# Designing a minibinder against a BolA family regulator

A tyrosine stood out from a helix of the target, with basic residues along the same helix and histidine-bearing strands and loops nearby. The target was a BolA family transcriptional regulator from unclassified Alphaproteobacteria, possibly one domain of it, and the binder was an 86-residue helical miniprotein. All structures and binding changes described here were computed, and none was measured.

Target sequence: MSLRERIISILTKELTPIYINVVDFSEKHRGHAGYGEKGESHFDVVVVSDRFSGKSRVERQKLVYGFLAEEMKTQIHALTLKTLTVEEADKRQLFQ

Starting binder: DKKKKYKEVLKILKIFKKKLKKGKGKTKKKVEIIIKKLIKEFEDDDDIKFILYKLLIAVENGKDPKFIIDAFENMIEILEEEIEKQ

Here is the predicted structure of the unmutated complex.
Amino acid sequence: MSLRERIISILTKELTPIYINVVDFSEKHRGHAGYGEKGESHFDVVVVSDRFSGKSRVERQKLVYGFLAEEMKTQIHALTLKTLTVEEADKRQLFQ
Amino acid sequence: DKKKKYKEVLKILKIFKKKLKKGKGKTKKKVEIIIKKLIKEFEDDDDIKFILYKLLIAVENGKDPKFIIDAFENMIEILEEEIEKQ
Repeated sequence: MSLRERIISILTKELTPIYINVVDFSEKHRGHAGYGEKGESHFDVVVVSDRFSGKSRVERQKLVYGFLAEEMKTQIHALTLKTLTVEEADKRQLFQ
Repeated sequence: DKKKKYKEVLKILKIFKKKLKKGKGKTKKKVEIIIKKLIKEFEDDDDIKFILYKLLIAVENGKDPKFIIDAFENMIEILEEEIEKQ
């Protein structure tokens, strides 16, 4: 199971999101050139869940980082997060 | 209070983002030093410390300047949204 798939699995289990998108920037845009792929493990995560209702933006960040604590210690080098309720995602036209 | 603290931190982070975009060799180290000082100044505010620790990690570990700038943009957006909701 890839790290991307594990992130999706953990967040789906914990947040029951109506939308989740995880992009792994460390691998997607390199052709194999015969030298190491030792870039940063950088993930961009957008997760939409009503489990964020009543929580500040910082509280949501803390919650998600807590769910991924083990992965952040060893495998995830960098993480950027958008953590939205359904109402907030609608206002931003994320679903278009 | 908390809104005042968020506005103060927001101003500083915007300055750091601008300086990091101009990207002189010692800018990253100077930003790191000031973030550590801010963490001590705001040690009684867990939310501000969380933001500052995440940015410190990005500055210390980031090899790509774009990643560091993106991390600052993310935290700036979080602070702006928190300020508007208060």

The binder's third helix lay against target V58, Q61, K62 and Y65, while its fourth ran from target H42 to R57. Each design was compared with the parent sequence, meaning the best binder up to that point.

## G62N and D64M

Binder G62 and D64, in the loop joining those helices, had no lasting contact with the target. With G62N and D64M applied, predicted binding was enhanced, and both were carried forward.

N62 hydrogen-bonded to target H42 and the backbone of H77, and M64 rested against target E27, although binder F67 lost touch with A78. Recruiting an idle loop probably helped, but the two contributions could not be separated.

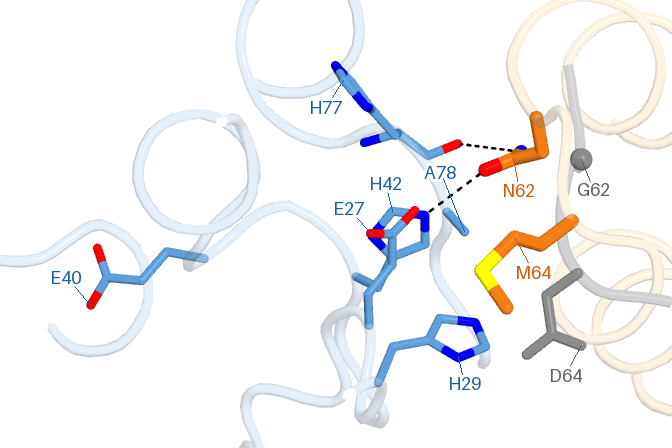
G62N and D64M near target E27, H42 and H77, with old side chains in gray, new ones in orange and target residues in blue. The close-ups each come from a single predicted structure, whose polar contacts are dashed; a bond that most other predictions lack is treated as absent in the text.

## A71V

Binder A71, on the fourth helix, made no consistent contact. A71V was expected to raise affinity greatly, and it joined the parent sequence.

The valine only grazed target A78, L79 and T80. Its extra methyl groups may have filled a small gap over that strand, but such light contact did not explain the size of the gain.

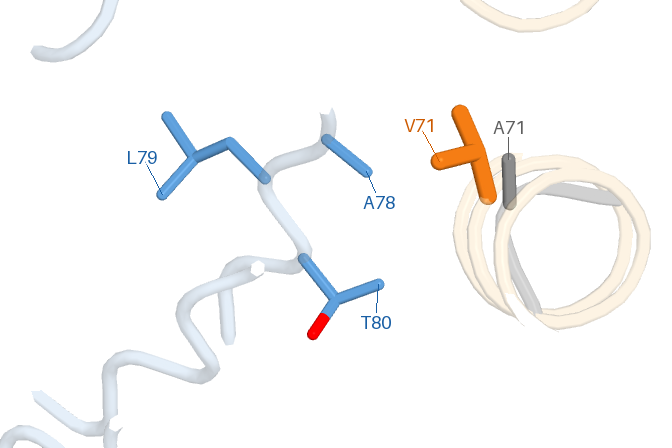
A71V beside target A78, L79 and T80.

## F50Q

Binder F50, on the third helix, nestled against target Q61, K62 and Y65. When binding was modelled for F50Q, the result was a large loss, and F50 stayed.

The variant could not be placed reliably on the target. A flexible, polar amide was probably a poor replacement for a ring that covered the tyrosine and the aliphatic stems of its neighbours.

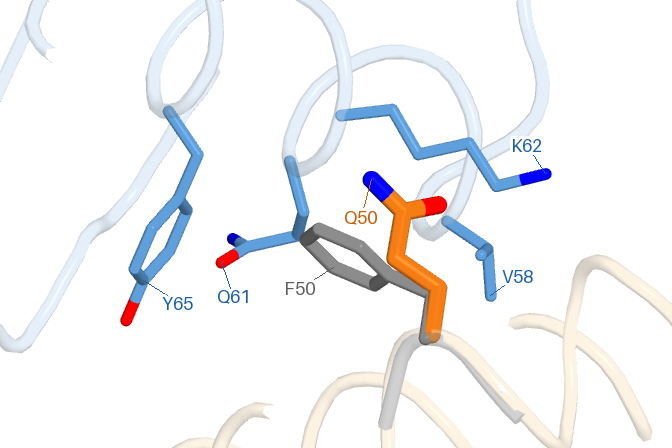
F50Q, laid onto the earlier design's pose, with target Q61, K62 and Y65.

## F50A

F50A removed the same ring from target Q61, K62 and Y65, leaving a methyl group. Computed affinity turned out far lower, and the substitution was dropped.

Again no dependable binding arrangement emerged. Since alanine is nonpolar and suits helices, the likely problem was the missing bulk.

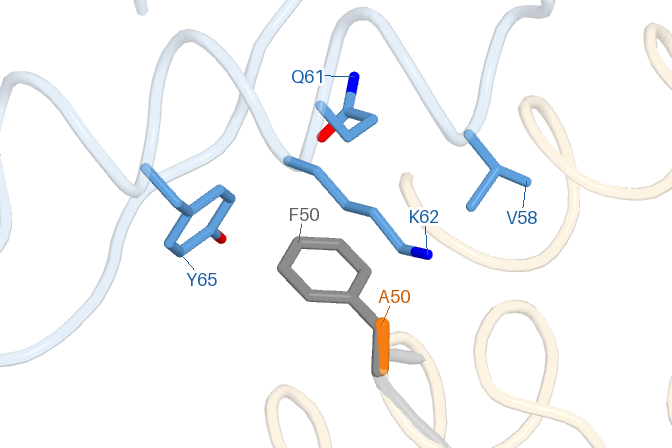
F50A, laid onto the earlier design's pose, with target Q61, K62 and Y65.

## F67M

Binder F67, early in the fourth helix, leaned on target H42. Under F67M, the predicted interaction was essentially unaffected, so the parent sequence stood.

Methionine kept the H42 contact, suggesting that this position did not need an aromatic ring.

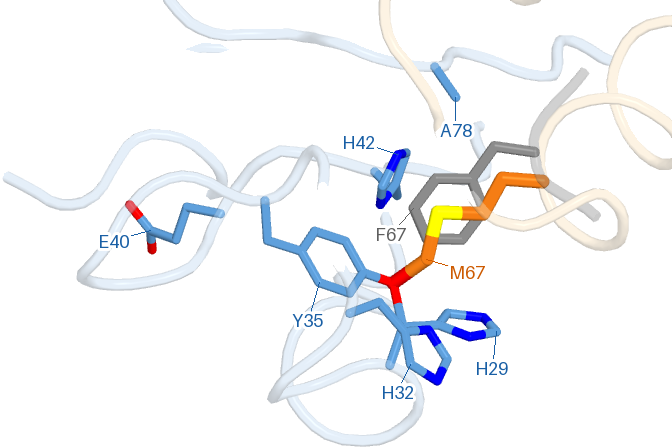
F67M near target E40, H42 and A78.

## F50L and K54Y

Binder F50 touched target Q61, K62 and Y65, and K54, a helical turn away, also lay against Y65. The variant with F50L and K54Y was a far worse predicted binder, and neither was kept.

L50 retained K62 and Y65 but lost Q61, while Y54 reached target Y65 and M72. Contacts also shifted around binder N61 and E82. Losing the F50 ring would fit the earlier results, though the added tyrosine could have shared the blame.

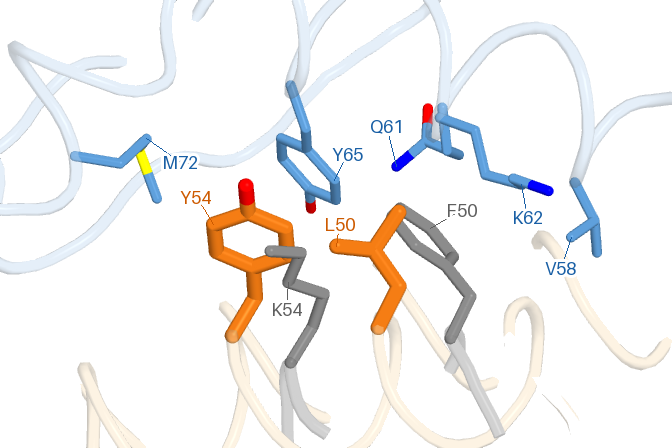
F50L and K54Y with target Q61, K62, Y65 and M72.

## N62R

Binder N62 sat against target H77 and hydrogen-bonded to its backbone. With N62R applied, modelled binding was sharply reduced, and asparagine remained.

Arginine found no stable partner, and distant binder E82 slid from target S56 and R57 toward V58. The short amide apparently suited a close approach to the H77 backbone that a long, charged side chain could not reproduce.

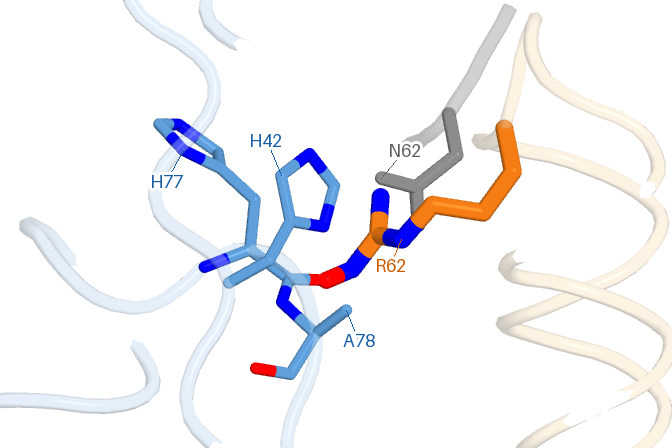
N62R near target H42, H77 and A78.

## N74M

Binder N74, midway along the fourth helix, touched target T80 and hydrogen-bonded to the backbone of L81. N74M was expected to lower affinity and was set aside.

Methionine contacted both residues but could not supply that bond. Binder K63 gained a backbone bond to target E40, while binder E82 lost its packing with S56 and R57. The target strand probably needed a polar partner more than extra hydrophobic surface.

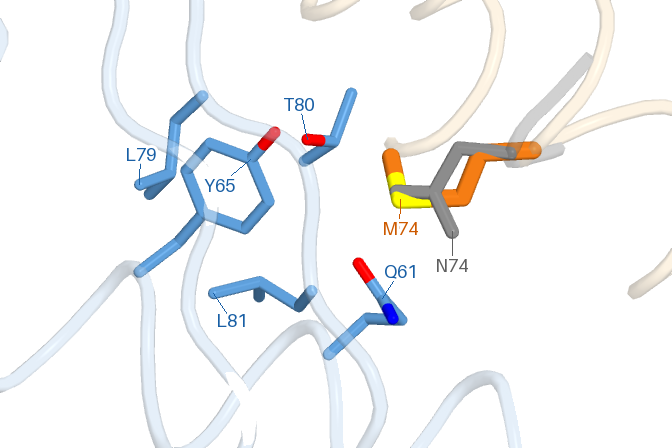
N74M beside target L79, T80 and L81.

## N61E

Binder N61, at the end of the third helix, just brushed target H77. Modelling N61E gave parity with the parent sequence, which was retained.

Glutamate settled more fully against H77, and binder K63 and F67 picked up target E40. These added contacts evidently brought little net benefit.

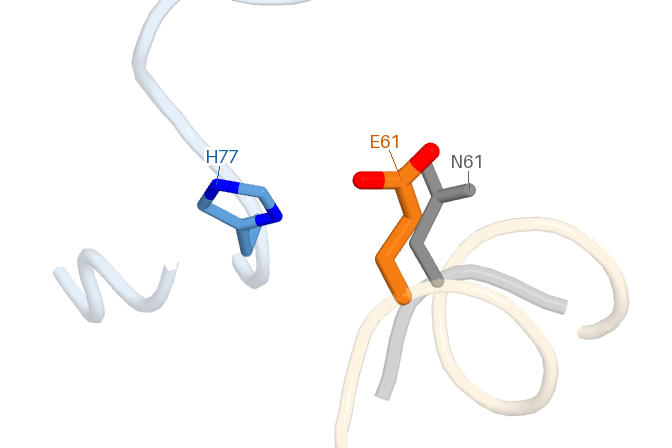
N61E beside target H77.

## F67N

F67N replaced the binder ring resting on target H42 with a small amide. Predicted affinity turned out higher, and N67 was carried forward.

The asparagine hydrogen-bonded to target E40 and H42 and fitted against H42 and A78. The backbones of binder K63 and M64 also bonded to E40. Phenylalanine and methionine had only covered this polar patch, so satisfying its hydrogen-bonding groups was the likely advantage.

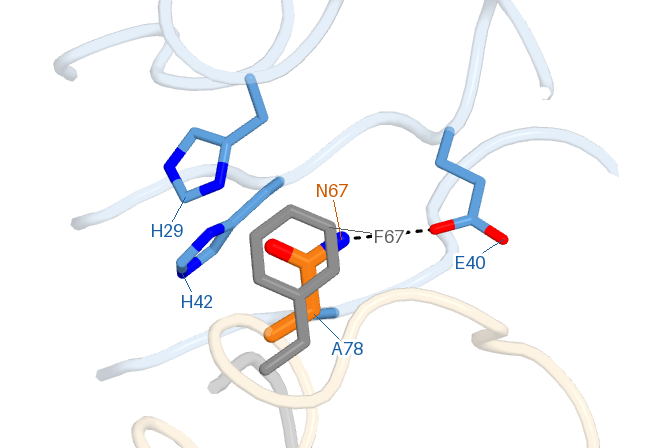
F67N with target E40, H42 and A78.

## K54L

Binder K54 lay alongside target Y65. Under K54L, the computed interaction was about the same, and lysine stayed.

Leucine preserved the contact, while binder M64 gained target E40 and binder M75 lost Y65. The tyrosine seemed to use the lysine's hydrocarbon stem, with little need for its charge.

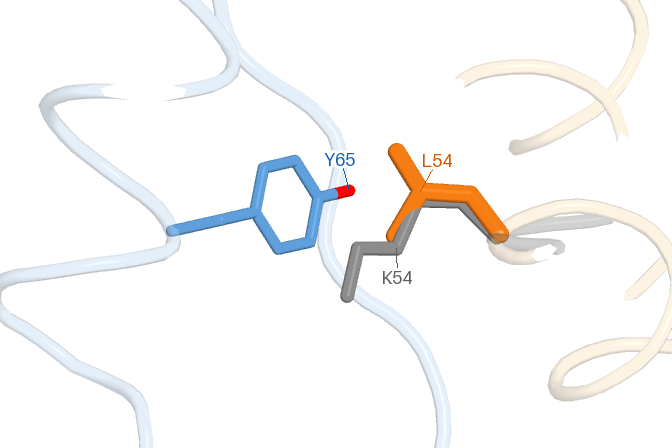
K54L against target Y65.

## E32I, M75F and K85E

Binder E32, on the second helix, had no regular target contact. On the fourth helix, M75 touched target Y65, and K85 sat near the like charges of target R57 and R60. The variant with E32I, M75F and K85E was a better predicted binder, and all three were adopted.

I32 stayed out of the interface, and F75 spanned target Q61 and Y65. E85 formed a salt bridge with R57, although it lay near target E88. Broader packing and relief of repulsion were both plausible causes, but no substitution was tested alone.

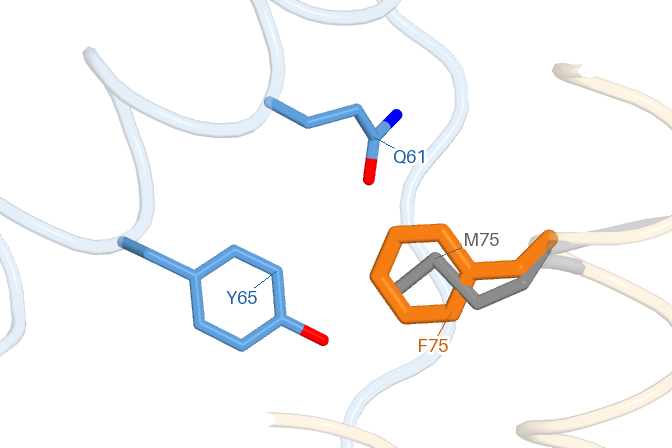
M75F with target Q61 and Y65.

## E82N

Binder E82, late in the fourth helix, fitted against target S56, R57 and V58 and hydrogen-bonded to the backbones of the latter two. With E82N applied, predicted binding was reduced, so glutamate was kept.

Asparagine held only R57, and a new bond from binder N74 to target Q61 did not compensate. The first turn of a helix exposes backbone NH groups, and glutamate probably had the reach and charge to cap them better.

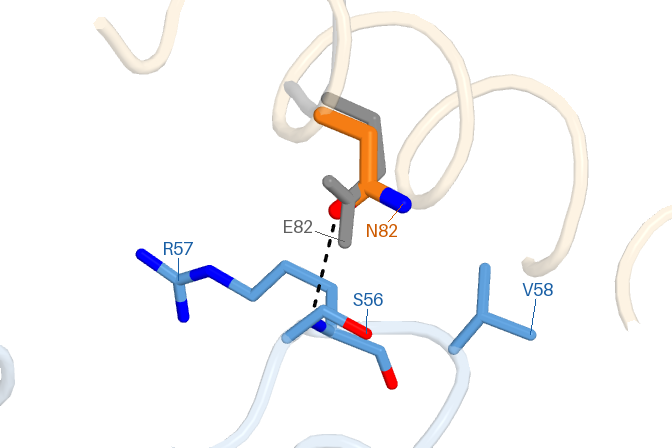
E82N with target S56, R57 and V58.

## I78V

Binder I78, on the fourth helix, was tucked against target R57, V58 and Q61. I78V was expected to leave affinity intact, and the parent sequence was unchanged.

Valine kept the same neighbours, and binder N74 bonded to Q61. A slightly smaller branched side chain apparently sufficed in this background.

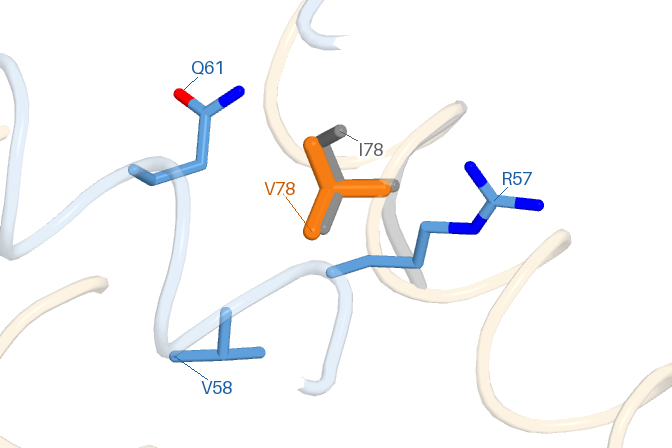
I78V against target R57, V58 and Q61.

## N61R

Binder N61 now made glancing contact with target E40 and H77. For N61R, the modelled result was a tie with the parent sequence, and it was not adopted.

Arginine lay against H77 and hydrogen-bonded to the backbones of target M72, K73 and I76. With neither charge making a difference, this position looked permissive, perhaps because bonds at an exposed edge merely replace bonds to water.

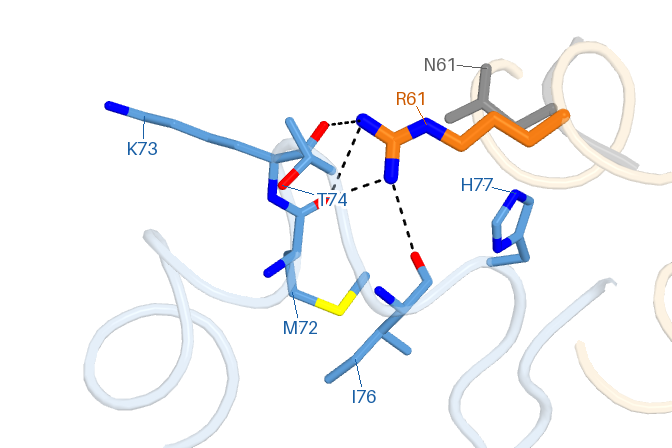
N61R near target M72, K73, I76 and H77.

## K18A, D47N and E82N

Binder K18, on the first helix, had no lasting target contact. D47, on the third, touched target V58 and formed a salt bridge with K62, while E82 gripped target S56, R57 and V58. Following K18A, D47N and E82N, computed affinity turned out lower, and all were discarded.

A18 remained uninvolved, N47 kept V58 but traded the salt bridge for a hydrogen bond, and N82 only skimmed its partners. E82N alone had already caused a loss, so the effects of the other two remained unclear.

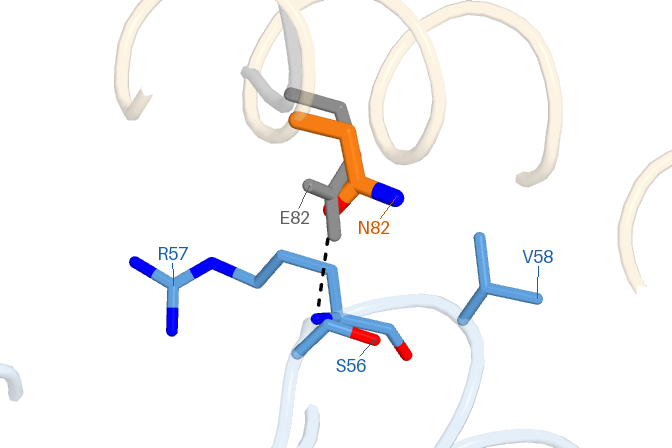
E82N near target S56, R57 and V58.

## D47N and I78V

Binder D47 paired with target K62, and both it and I78 touched V58, with I78 also meeting R57 and Q61. Under D47N and I78V, the predicted interaction was strongly disfavoured, and the parent sequence stood.

No trustworthy complex was obtained. I78V had been tolerated alone, and D47N had appeared in a design that still docked. Weakening two neighbours of V58 together may have been too much, but there were no contacts to confirm this.

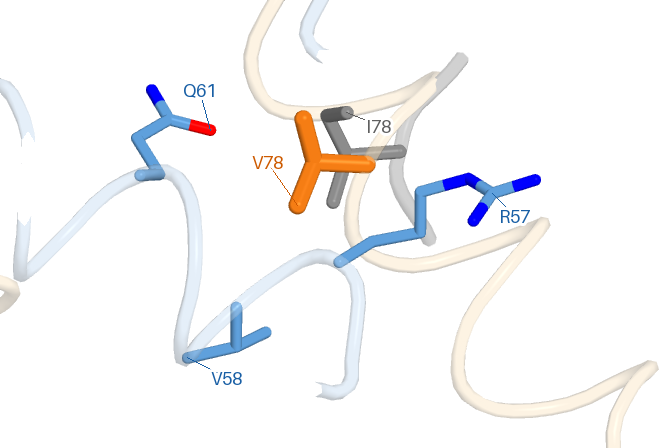
I78V with target R57, V58 and Q61.

## E81P and E82D

Binder E81 lay against target R57 and formed salt bridges with R57 and R92, while E82 bonded to the R57 and V58 backbones. The variant with E81P and E82D was a worse predicted binder and was not kept.

Both new residues only grazed R57, and binder E85 lost its salt bridge, although the backbones of binder E77 and E80 bonded to that arginine. Proline removed a charge and may have distorted the helix, while aspartate had less reach. Either could have contributed.

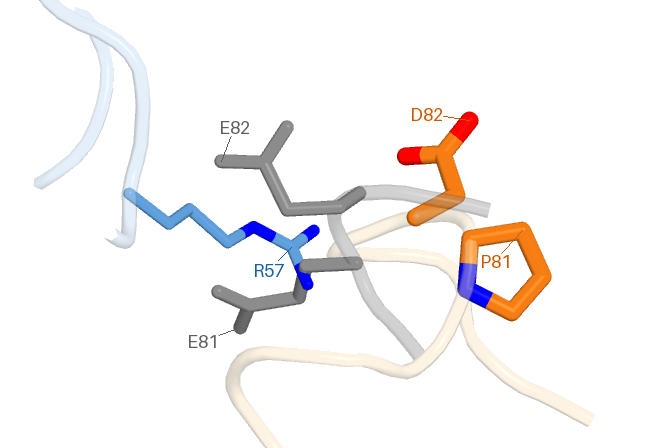
E81P and E82D near target R57, with the old binder laid onto the new pose.

## The final design

The best design carried E32I, G62N, D64M, F67N, A71V, M75F and K85E. It was predicted to bind far better than the starting binder, with a confidently modelled interface.

Final binder: DKKKKYKEVLKILKIFKKKLKKGKGKTKKKVIIIIKKLIKEFEDDDDIKFILYKLLIAVENNKMPKNIIDVFENFIEILEEEIEEQ

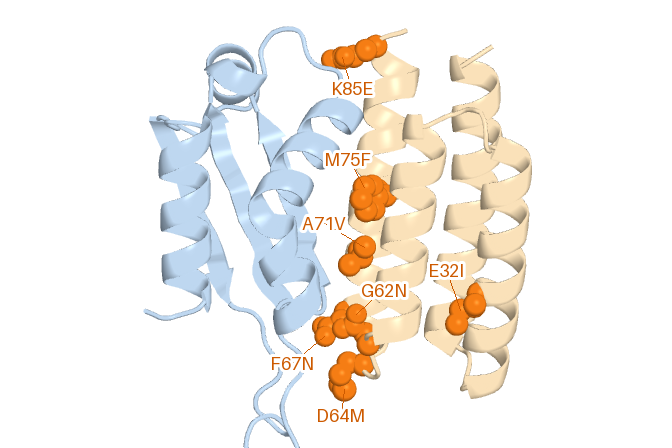
The whole final complex, with the target in pale blue, the binder in pale orange and side chains that differ from the start as orange spheres.

## What this target wants from a binder

The predictions favoured nonpolar cover for the target helix around V58, Q61 and Y65, with phenylalanine at binder position 50 and a branched side chain at 78. F75 added to that cover, though its own benefit was not isolated. Over the neighbouring strand, valine at binder position 71 was strongly preferred to alanine.

The polar parts of the site favoured short amides: binder N62 for the target H77 backbone, N67 for E40 and H42, and N74 for the L81 backbone. Around target R57 the best design was acidic, with binder E82 bonding to the backbone and E81 and E85 forming salt bridges, while binder D47 paired with target K62.

Binder position 61 tolerated either charge and 54 tolerated leucine, without predicted gain. The predictions argued against removing the ring at 50, placing arginine at 62 or methionine at 74, shortening E82, and combining D47N with I78V.